User: My target is the ribonuclease VapC, and my starting binder is a nanobody.

Target sequence: MRVILDTNVLLAALISPHGPPDMIYRAWRAARFELLTSAAQLDELRRVSRYPKLKTLLPAHRIGAMVNNMQRTIVLDVLPPLPEGVEANDPNDAFLLAMAMTGDADYLVTGDRRAGLLQRGHVGRTRIVTPAKFCAEAL

Starting design: QVQLQESGGGLVQPGGSLRLSCAASGTIGDSYFIGWYRQAPGKERELVASILNDRSENYAESVEGRFTISRDNVKNTLYLQMNSLKPEDTAMYYCRDYTSGSWGQGTQVTVSS

Structure prediction before any mutation:
Amino acid sequence: MRVILDTNVLLAALISPHGPPDMIYRAWRAARFELLTSAAQLDELRRVSRYPKLKTLLPAHRIGAMVNNMQRTIVLDVLPPLPEGVEANDPNDAFLLAMAMTGDADYLVTGDRRAGLLQRGHVGRTRIVTPAKFCAEAL
Amino acid sequence: QVQLQESGGGLVQPGGSLRLSCAASGTIGDSYFIGWYRQAPGKERELVASILNDRSENYAESVEGRFTISRDNVKNTLYLQMNSLKPEDTAMYYCRDYTSGSWGQGTQVTVSS
Repeated sequence: MRVILDTNVLLAALISPHGPPDMIYRAWRAARFELLTSAAQLDELRRVSRYPKLKTLLPAHRIGAMVNNMQRTIVLDVLPPLPEGVEANDPNDAFLLAMAMTGDADYLVTGDRRAGLLQRGHVGRTRIVTPAKFCAEAL
Repeated sequence: QVQLQESGGGLVQPGGSLRLSCAASGTIGDSYFIGWYRQAPGKERELVASILNDRSENYAESVEGRFTISRDNVKNTLYLQMNSLKPEDTAMYYCRDYTSGSWGQGTQVTVSS
């Protein structure tokens, strides 16, 4: 089972224990599924680690450890352009759709109800679900 | 330091709705992550809903589809809209600001016929 986790799902997992994001992260660390990531996502995590709003919530070494662990998974180096008719409402989330299609992901997990991804429901064979829905269905 | 005050709890019949509010006094500084917890009698506090960066929402499995978290940064207020309430939702509800680590005093929700 190949899974993409939205950047904010990964951050929530590190900040707040005992919720669905934390359960999903722990399931990945226990090898219950294969995590897909990309150079673009890893770069975003490194940039976000420097945001002042995050420094008080999350020590930089925890984000660094997560990034190091993610570099040992399936890392997609090249993301082709999205096909015509496949768009994200937020250009900063377009790479998640590209990752899903390129990596042949089973799931894309996101808590963002405003970006249009959850409303889309799927891209190709990839299902787009909330963290709680993923926990209920796949874990 | 942030002081948090919950309100909007009460007695409601199964299937009913309530809207909880959490008003902050003082500065919610860089409140990047804020949420609602609940504690039923004899149980530990559990996460109900949270919001990260005013965008990414997370819900407990037991409430997803029924509850909606939202935030009004102008009023400095966090909301929890609770629909299709069940007796299992009976608990003291707390808001928490993760940056300050602050908790509110709680507001009681009782769902009983």

How does the nanobody sit on the target?

Advisor: Mostly through CDR2. With each chain numbered sequentially, not by an antibody scheme, binder Leu52 lies against target Asn8, Leu11 and Ala12, binder Ser56 against target Asn8, and binder Asn58 against target Pro21. Binder Arg55 forms salt bridges with target Asp90 and Asp112, while binder Glu57 and framework Glu64 pair with target Arg113.

In CDR1, Tyr32 rests on target Lys53, Leu54 and Leu57, and binder Phe33 covers target Ile15 and Ser16. From CDR3, Tyr98 hydrogen-bonds to that same serine. All structures and binding outcomes here are computational estimates, and none has been measured.

User: Taking that as the reference, what happens with binder Asn58 to Phe?

Advisor: Predicted affinity is much higher, and this design becomes the reference. Where asparagine reaches only target Pro21, the ring also meets Asn8, Val9, Ala12 and Pro131. It probably fills a largely nonpolar hollow that a small amide leaves open. Nearby, binder Ser56 gains a hydrogen bond to target Asn8 and contact with Gly111.

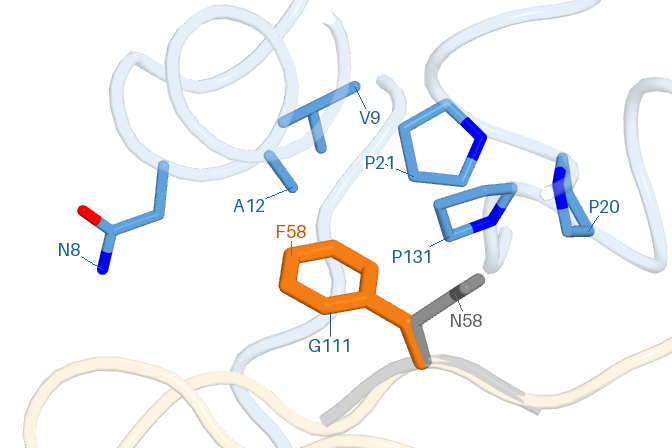
Asn58 to Phe, with the old side chain gray, the new one orange, and target residues including Val9, Ala12, Pro21 and Pro131 blue. Only one of the repeated predictions is pictured each time, with dashes for its possible hydrogen bonds; only those that persist from model to model count as bonds in the text.

User: What about Ser56 to Thr, in the same loop?

Advisor: The predicted effect is negative, so serine stays. Threonine keeps the hydrogen bond to target Asn8 and still touches Gly111, but binder Leu52 loses target Ala12 and binder Phe58 loses target Asn8. Branching so close to the backbone may nudge these neighbours out of place.

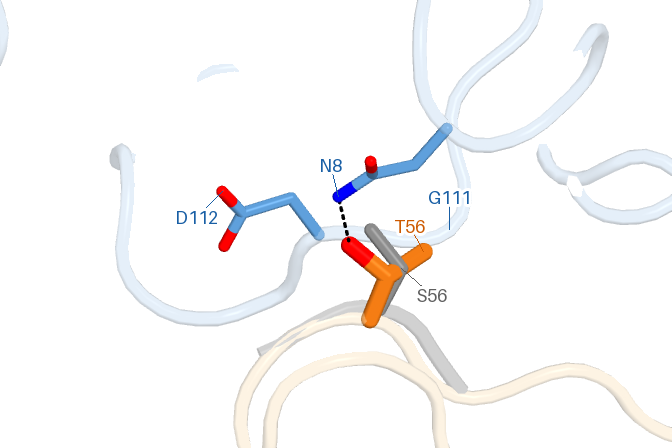
Ser56 to Thr, beside target Asn8, Gly111 and Asp112.

User: And Phe33 to Ile, in CDR1?

Advisor: Predicted affinity is lower than the reference's. The ring spans target Ala12, Ile15 and Ser16, whereas isoleucine reaches only Ile15, and binder Tyr98 loses its hydrogen bond to target Ser16. Being nonpolar seems insufficient here without the ring's breadth.

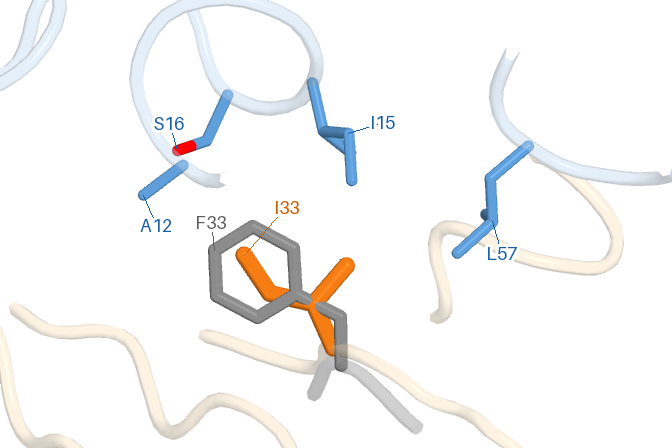
Phe33 to Ile, with target Ala12, Ile15, Ser16 and Leu57.

User: How does Arg55 to Gly fare in CDR2?

Advisor: Its predicted effect is strongly negative. Glycine has no side chain to replace arginine's salt bridges with target Asp90 and Asp112, and it may also loosen the loop. This design cannot be placed reliably on the target, so that explanation is inferred from the reference.

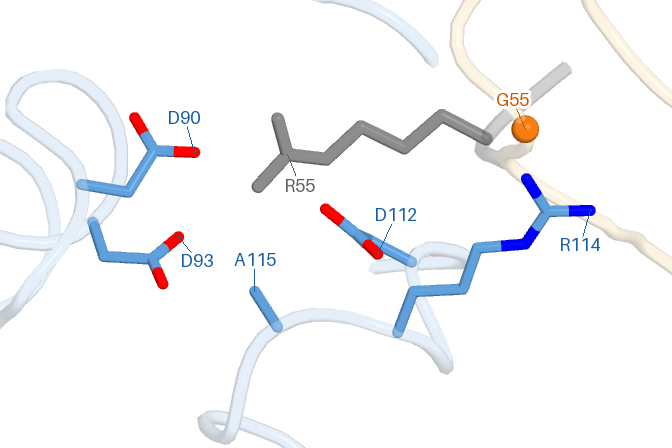
Arg55 to Gly, laid onto the reference pose near target Asp90, Asp93 and Asp112.

User: Suppose Asn53 to Ile in CDR2 comes together with Tyr98 to Phe in CDR3.

Advisor: Predicted affinity is far lower, and neither mutation is kept. In the reference, binder Asn53 has no lasting target contact, while Tyr98 lies against target Ile15 and Ser16 and hydrogen-bonds to the latter. Phenylalanine lacks tyrosine's hydroxyl, but no dependable binding arrangement emerges, and this design alone cannot separate the mutations.

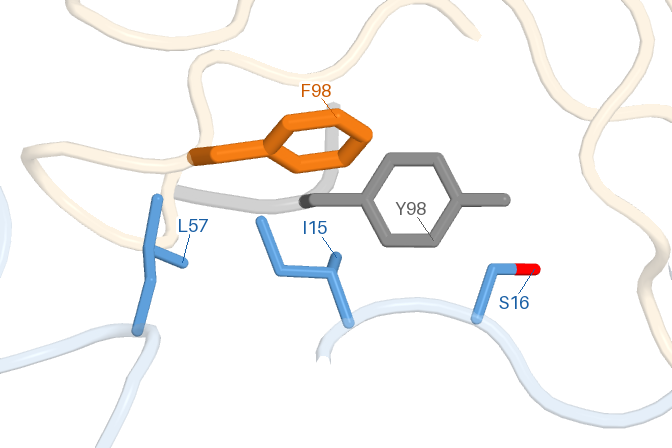
The Tyr98 to Phe mutation of the pair, with target Ile15, Ser16 and Leu57.

User: What does Asn53 to Ile do alone?

Advisor: The predicted effect is again strongly negative, so this mutation could account for the pair's result. Neither side chain steadily touches the target, and the only loss is between binder Ser56 and target Gly111. The contacts hardly explain so large a drop; asparagine may support a loop shape that isoleucine disfavors.

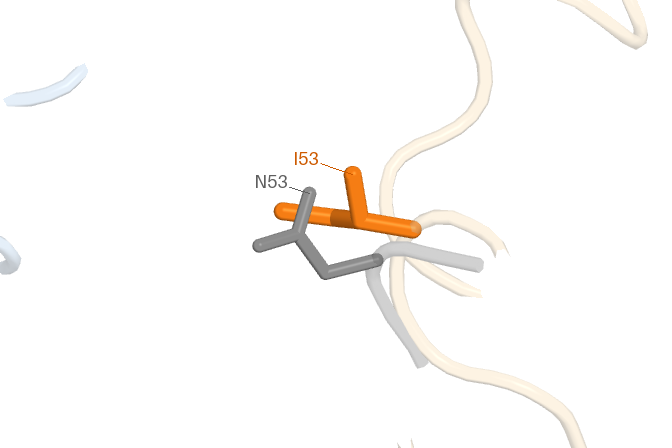
Asn53 to Ile, with no target residue near enough to draw.

User: And Ile34 to Val, in CDR1?

Advisor: Predicted affinity is essentially unchanged, and the reference keeps isoleucine. Neither residue has a steady partner on the target, which may be why trimming a carbon matters little.

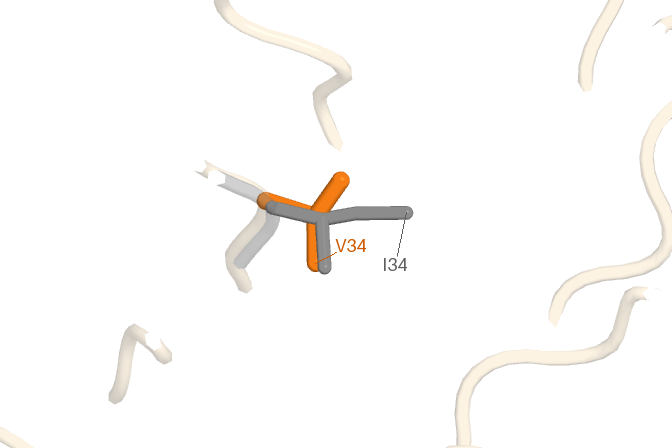
Ile34 to Val, with no target residue within drawing range.

User: What comes of Tyr98 to Gln, in CDR3?

Advisor: The predicted effect is about neutral, so tyrosine stays. Glutamine keeps target Ile15, gives up Ser16 and its hydrogen bond, and reaches target Leu57 instead. Binder Glu57 also loses its close packing against target Arg113. The bond to Ser16 appears dispensable, or the new contact offsets it.

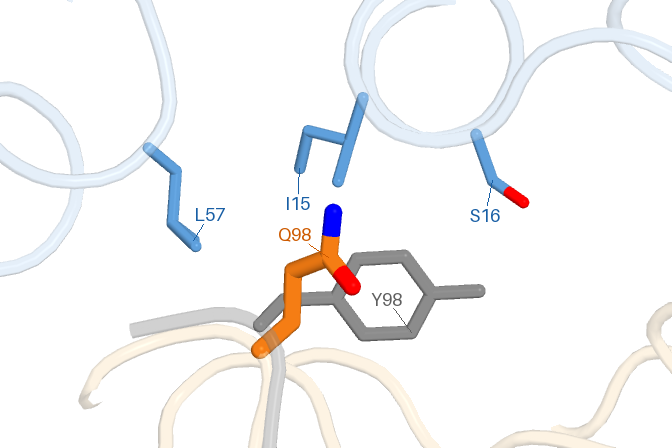
Tyr98 to Gln, alongside target Ile15, Ser16 and Leu57.

User: Back in CDR2, what about Glu57 to Thr?

Advisor: Predicted affinity is much lower. Glutamate lies along target Arg113 in a salt bridge, while its backbone hydrogen-bonds to the backbone of target Gly111. With threonine, the nanobody's placement becomes uncertain. A short, neutral side chain cannot keep the charge pairing, and might disturb the backbone bond too.

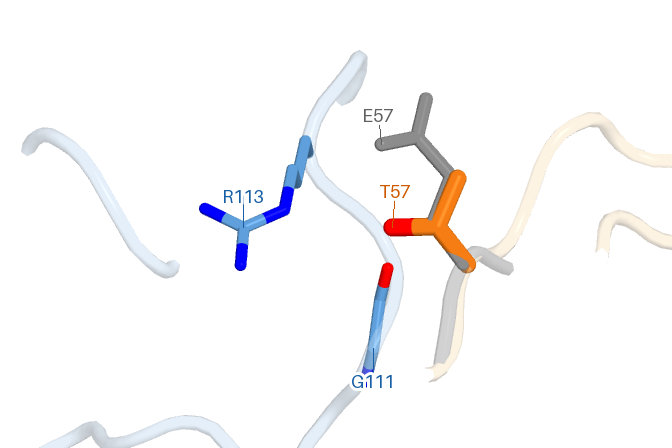
Glu57 to Thr, overlaid on the reference pose with target Gly111 and Arg113.

User: How about combining Asn53 to Ile with Ser56 to Thr?

Advisor: Together they have a strongly negative predicted effect, in keeping with their separate results. The modelled complex is too uncertain to show whether binder position 56 still holds target Asn8 and Gly111. Nothing suggests that either mutation compensates for the other.

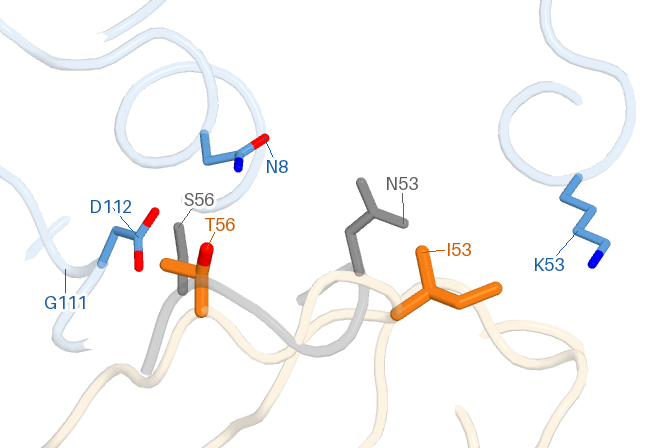
Ser56 to Thr and Asn53 to Ile, with target Asn8, Lys53, Gly111 and Asp112.

User: What if the binder takes Phe33 to Lys and Leu52 to Thr?

Advisor: Predicted affinity is far lower. In the reference, these residues together cover target Asn8, Ala12, Ile15 and Ser16. Charged or polar replacements plausibly suit that partly nonpolar stretch poorly, but there is no trustworthy structure, and the loss cannot be assigned to either one.

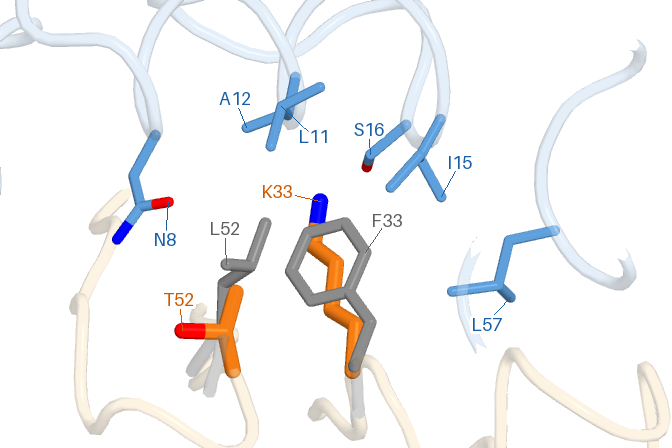
Phe33 to Lys and Leu52 to Thr, laid onto the reference pose by target Asn8, Ala12, Ile15 and Ser16.

User: And Tyr59 to His, in CDR2?

Advisor: That has a large negative predicted effect. Tyrosine rests against target Arg113, and its electron-rich ring is generally a good partner for arginine's positive charge. The smaller histidine may serve less well, though this design settles into no clear position that would show it.

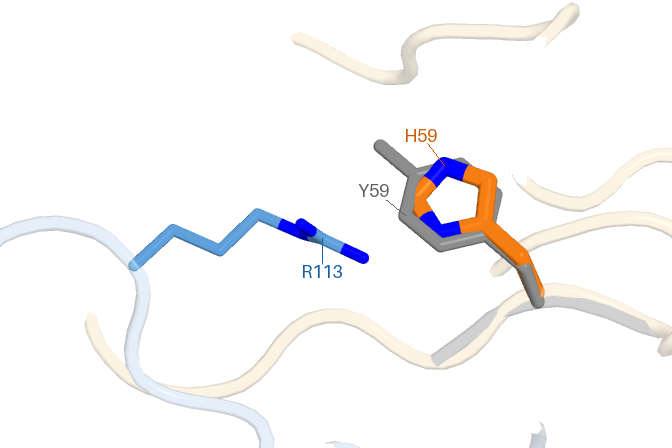
Tyr59 to His, superimposed on the reference pose beside target Arg113.

User: In CDR3, what happens with Tyr98 to Phe plus Thr99 to Asp?

Advisor: Predicted affinity is higher, and both mutations join Phe58 in the reference. Binder Phe98 stays against target Ile15 and Ser16 without the hydrogen bond. Where binder Thr99 only grazes target Thr56 and Leu57, aspartate settles against Leu57, which binder Phe33 now reaches too. Closer packing around that leucine may be the benefit, but neither mutation can take the credit alone.

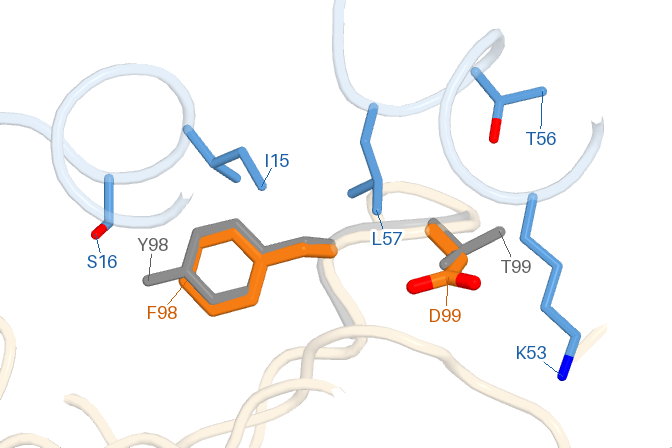
Tyr98 to Phe and Thr99 to Asp, with target Ile15, Ser16, Lys53, Thr56 and Leu57.

User: From this reference, what does binder Phe58 to Glu do?

Advisor: The predicted effect is strongly negative. Glutamate retains target Pro21 and Pro131 but loses Asn8, Val9 and Ala12. Binder Ser56 also loses its hydrogen bond to target Asn8 and its contact with Gly111. This fits a hollow that rewards a nonpolar ring and makes burying a charge costly.

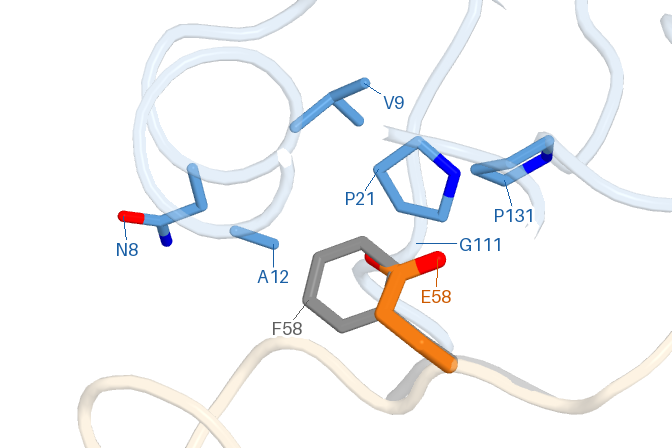
Phe58 to Glu, among target Asn8, Val9, Ala12, Pro21 and Pro131.

User: What about Arg55 to Gly, now that CDR3 has changed?

Advisor: Predicted affinity is much lower here as well. Arginine pairs with target Asp90, Asp93 and Asp112 in this reference, whereas glycine holds nothing steadily. Elsewhere, binder Tyr32, Phe33 and Leu52 lose target Lys53, Leu57 and Ala12, respectively, suggesting that the arginine helps seat the wider interface.

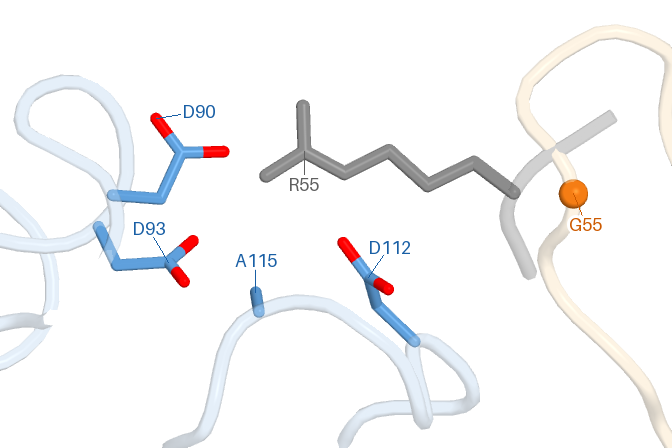
Arg55 to Gly, facing target Asp90, Asp93, Asp112 and Ala115.

User: And the binder mutations Phe33 to Asp and Tyr59 to Arg together?

Advisor: Their predicted effect is strongly negative. The first puts a charge where a ring meets target Ile15, Ser16 and Leu57, and the second could bring a positive charge against target Arg113. Either might be responsible, and the design's position is too uncertain to read new contacts.

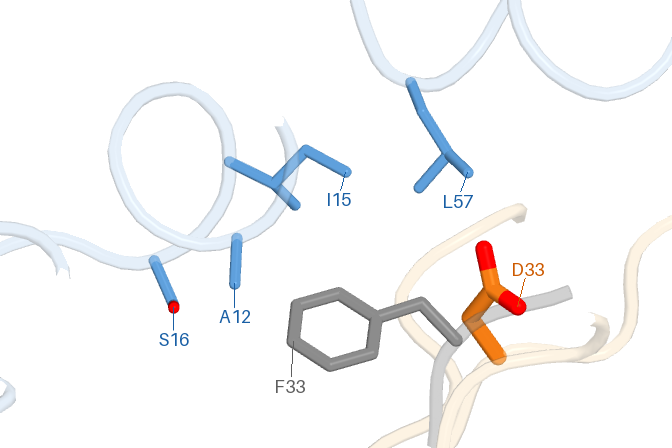
The Phe33 to Asp mutation of the pair, laid onto the reference pose with target Ala12, Ile15, Ser16 and Leu57.

User: How does Leu52 to Val, in CDR2, compare?

Advisor: Predicted affinity is lower, so leucine stays. Leucine reaches target Asn8, Leu11 and Ala12, but valine keeps only Asn8, probably because it is too short. Binder Tyr32 trades target Lys53 for Leu11, and binder Phe58 gains target Gly111, while binder Phe33 and Asp99 both lose target Leu57.

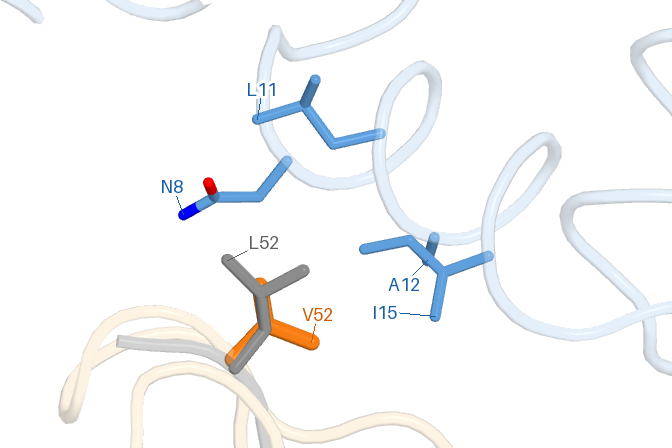
Leu52 to Val, next to target Asn8, Leu11, Ala12 and Ile15.

User: What about Ser56 to Phe, in the same loop?

Advisor: The predicted effect is positive, making this design the reference. The ring gives up serine's hydrogen bond but still touches target Asn8 and Gly111, and adds Asp112. In the binder's framework, Tyr37 gains a hydrogen bond to the backbone of target Pro17, and binder Leu47 bonds backbone to backbone with target His18 and touches Gly19. Binder Asp30 loses a backbone hydrogen bond to target Lys53, and binder Leu52 loses target Ala12. The broader contact seems to outweigh these losses, which suggests that threonine's problem here is shape more than size.

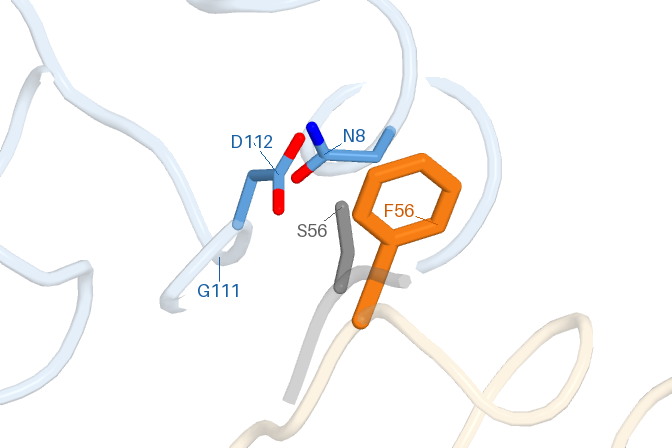
Ser56 to Phe, with target Asn8, Gly111 and Asp112.

User: Which design comes out best overall?

Advisor: This one, carrying Ser56 to Phe, Asn58 to Phe, Tyr98 to Phe and Thr99 to Asp. Its predicted affinity is much higher than the starting design's, and its interface is modelled with confidence.

Final design: QVQLQESGGGLVQPGGSLRLSCAASGTIGDSYFIGWYRQAPGKERELVASILNDRFEFYAESVEGRFTISRDNVKNTLYLQMNSLKPEDTAMYYCRDFDSGSWGQGTQVTVSS

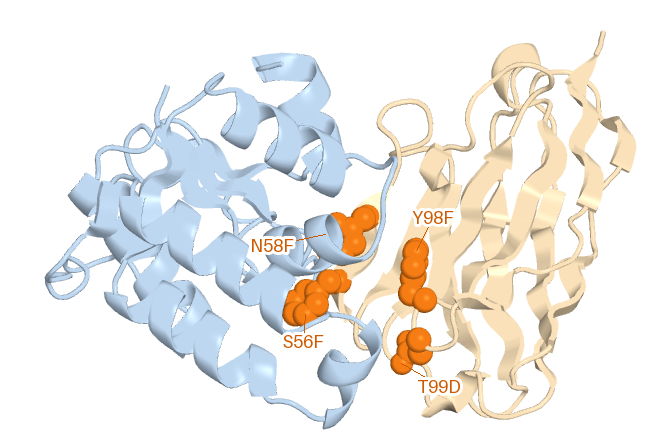
The whole final complex, with the target pale blue, the binder pale orange and the side chains that differ from the start as orange spheres.

User: So what does VapC want from a binder?

Advisor: The predictions favor a CDR2 that combines aromatic packing with matched charges. Binder Phe58, facing target Val9, Ala12, Pro21 and Pro131, gives the largest predicted gain, and binder Phe56 adds to it beside target Gly111 and Asp112. They also favor keeping binder Arg55 at the target's aspartate cluster, and binder Glu57 and Tyr59 at target Arg113.

Along the target stretch from Asn8 to Ser16, the preference is for leucine's reach at binder position 52 and a ring at 33. Binder position 98 is more tolerant, with Phe98 and Asp99 favored as a pair.

The predictions argue against breaking the salt bridges, putting a charge at binder position 58, shrinking the side chains at 33, 52 or 59, and introducing the branched Thr56 or Ile53. Binder Asn53 appears worth keeping even though it has no steady contact with the target.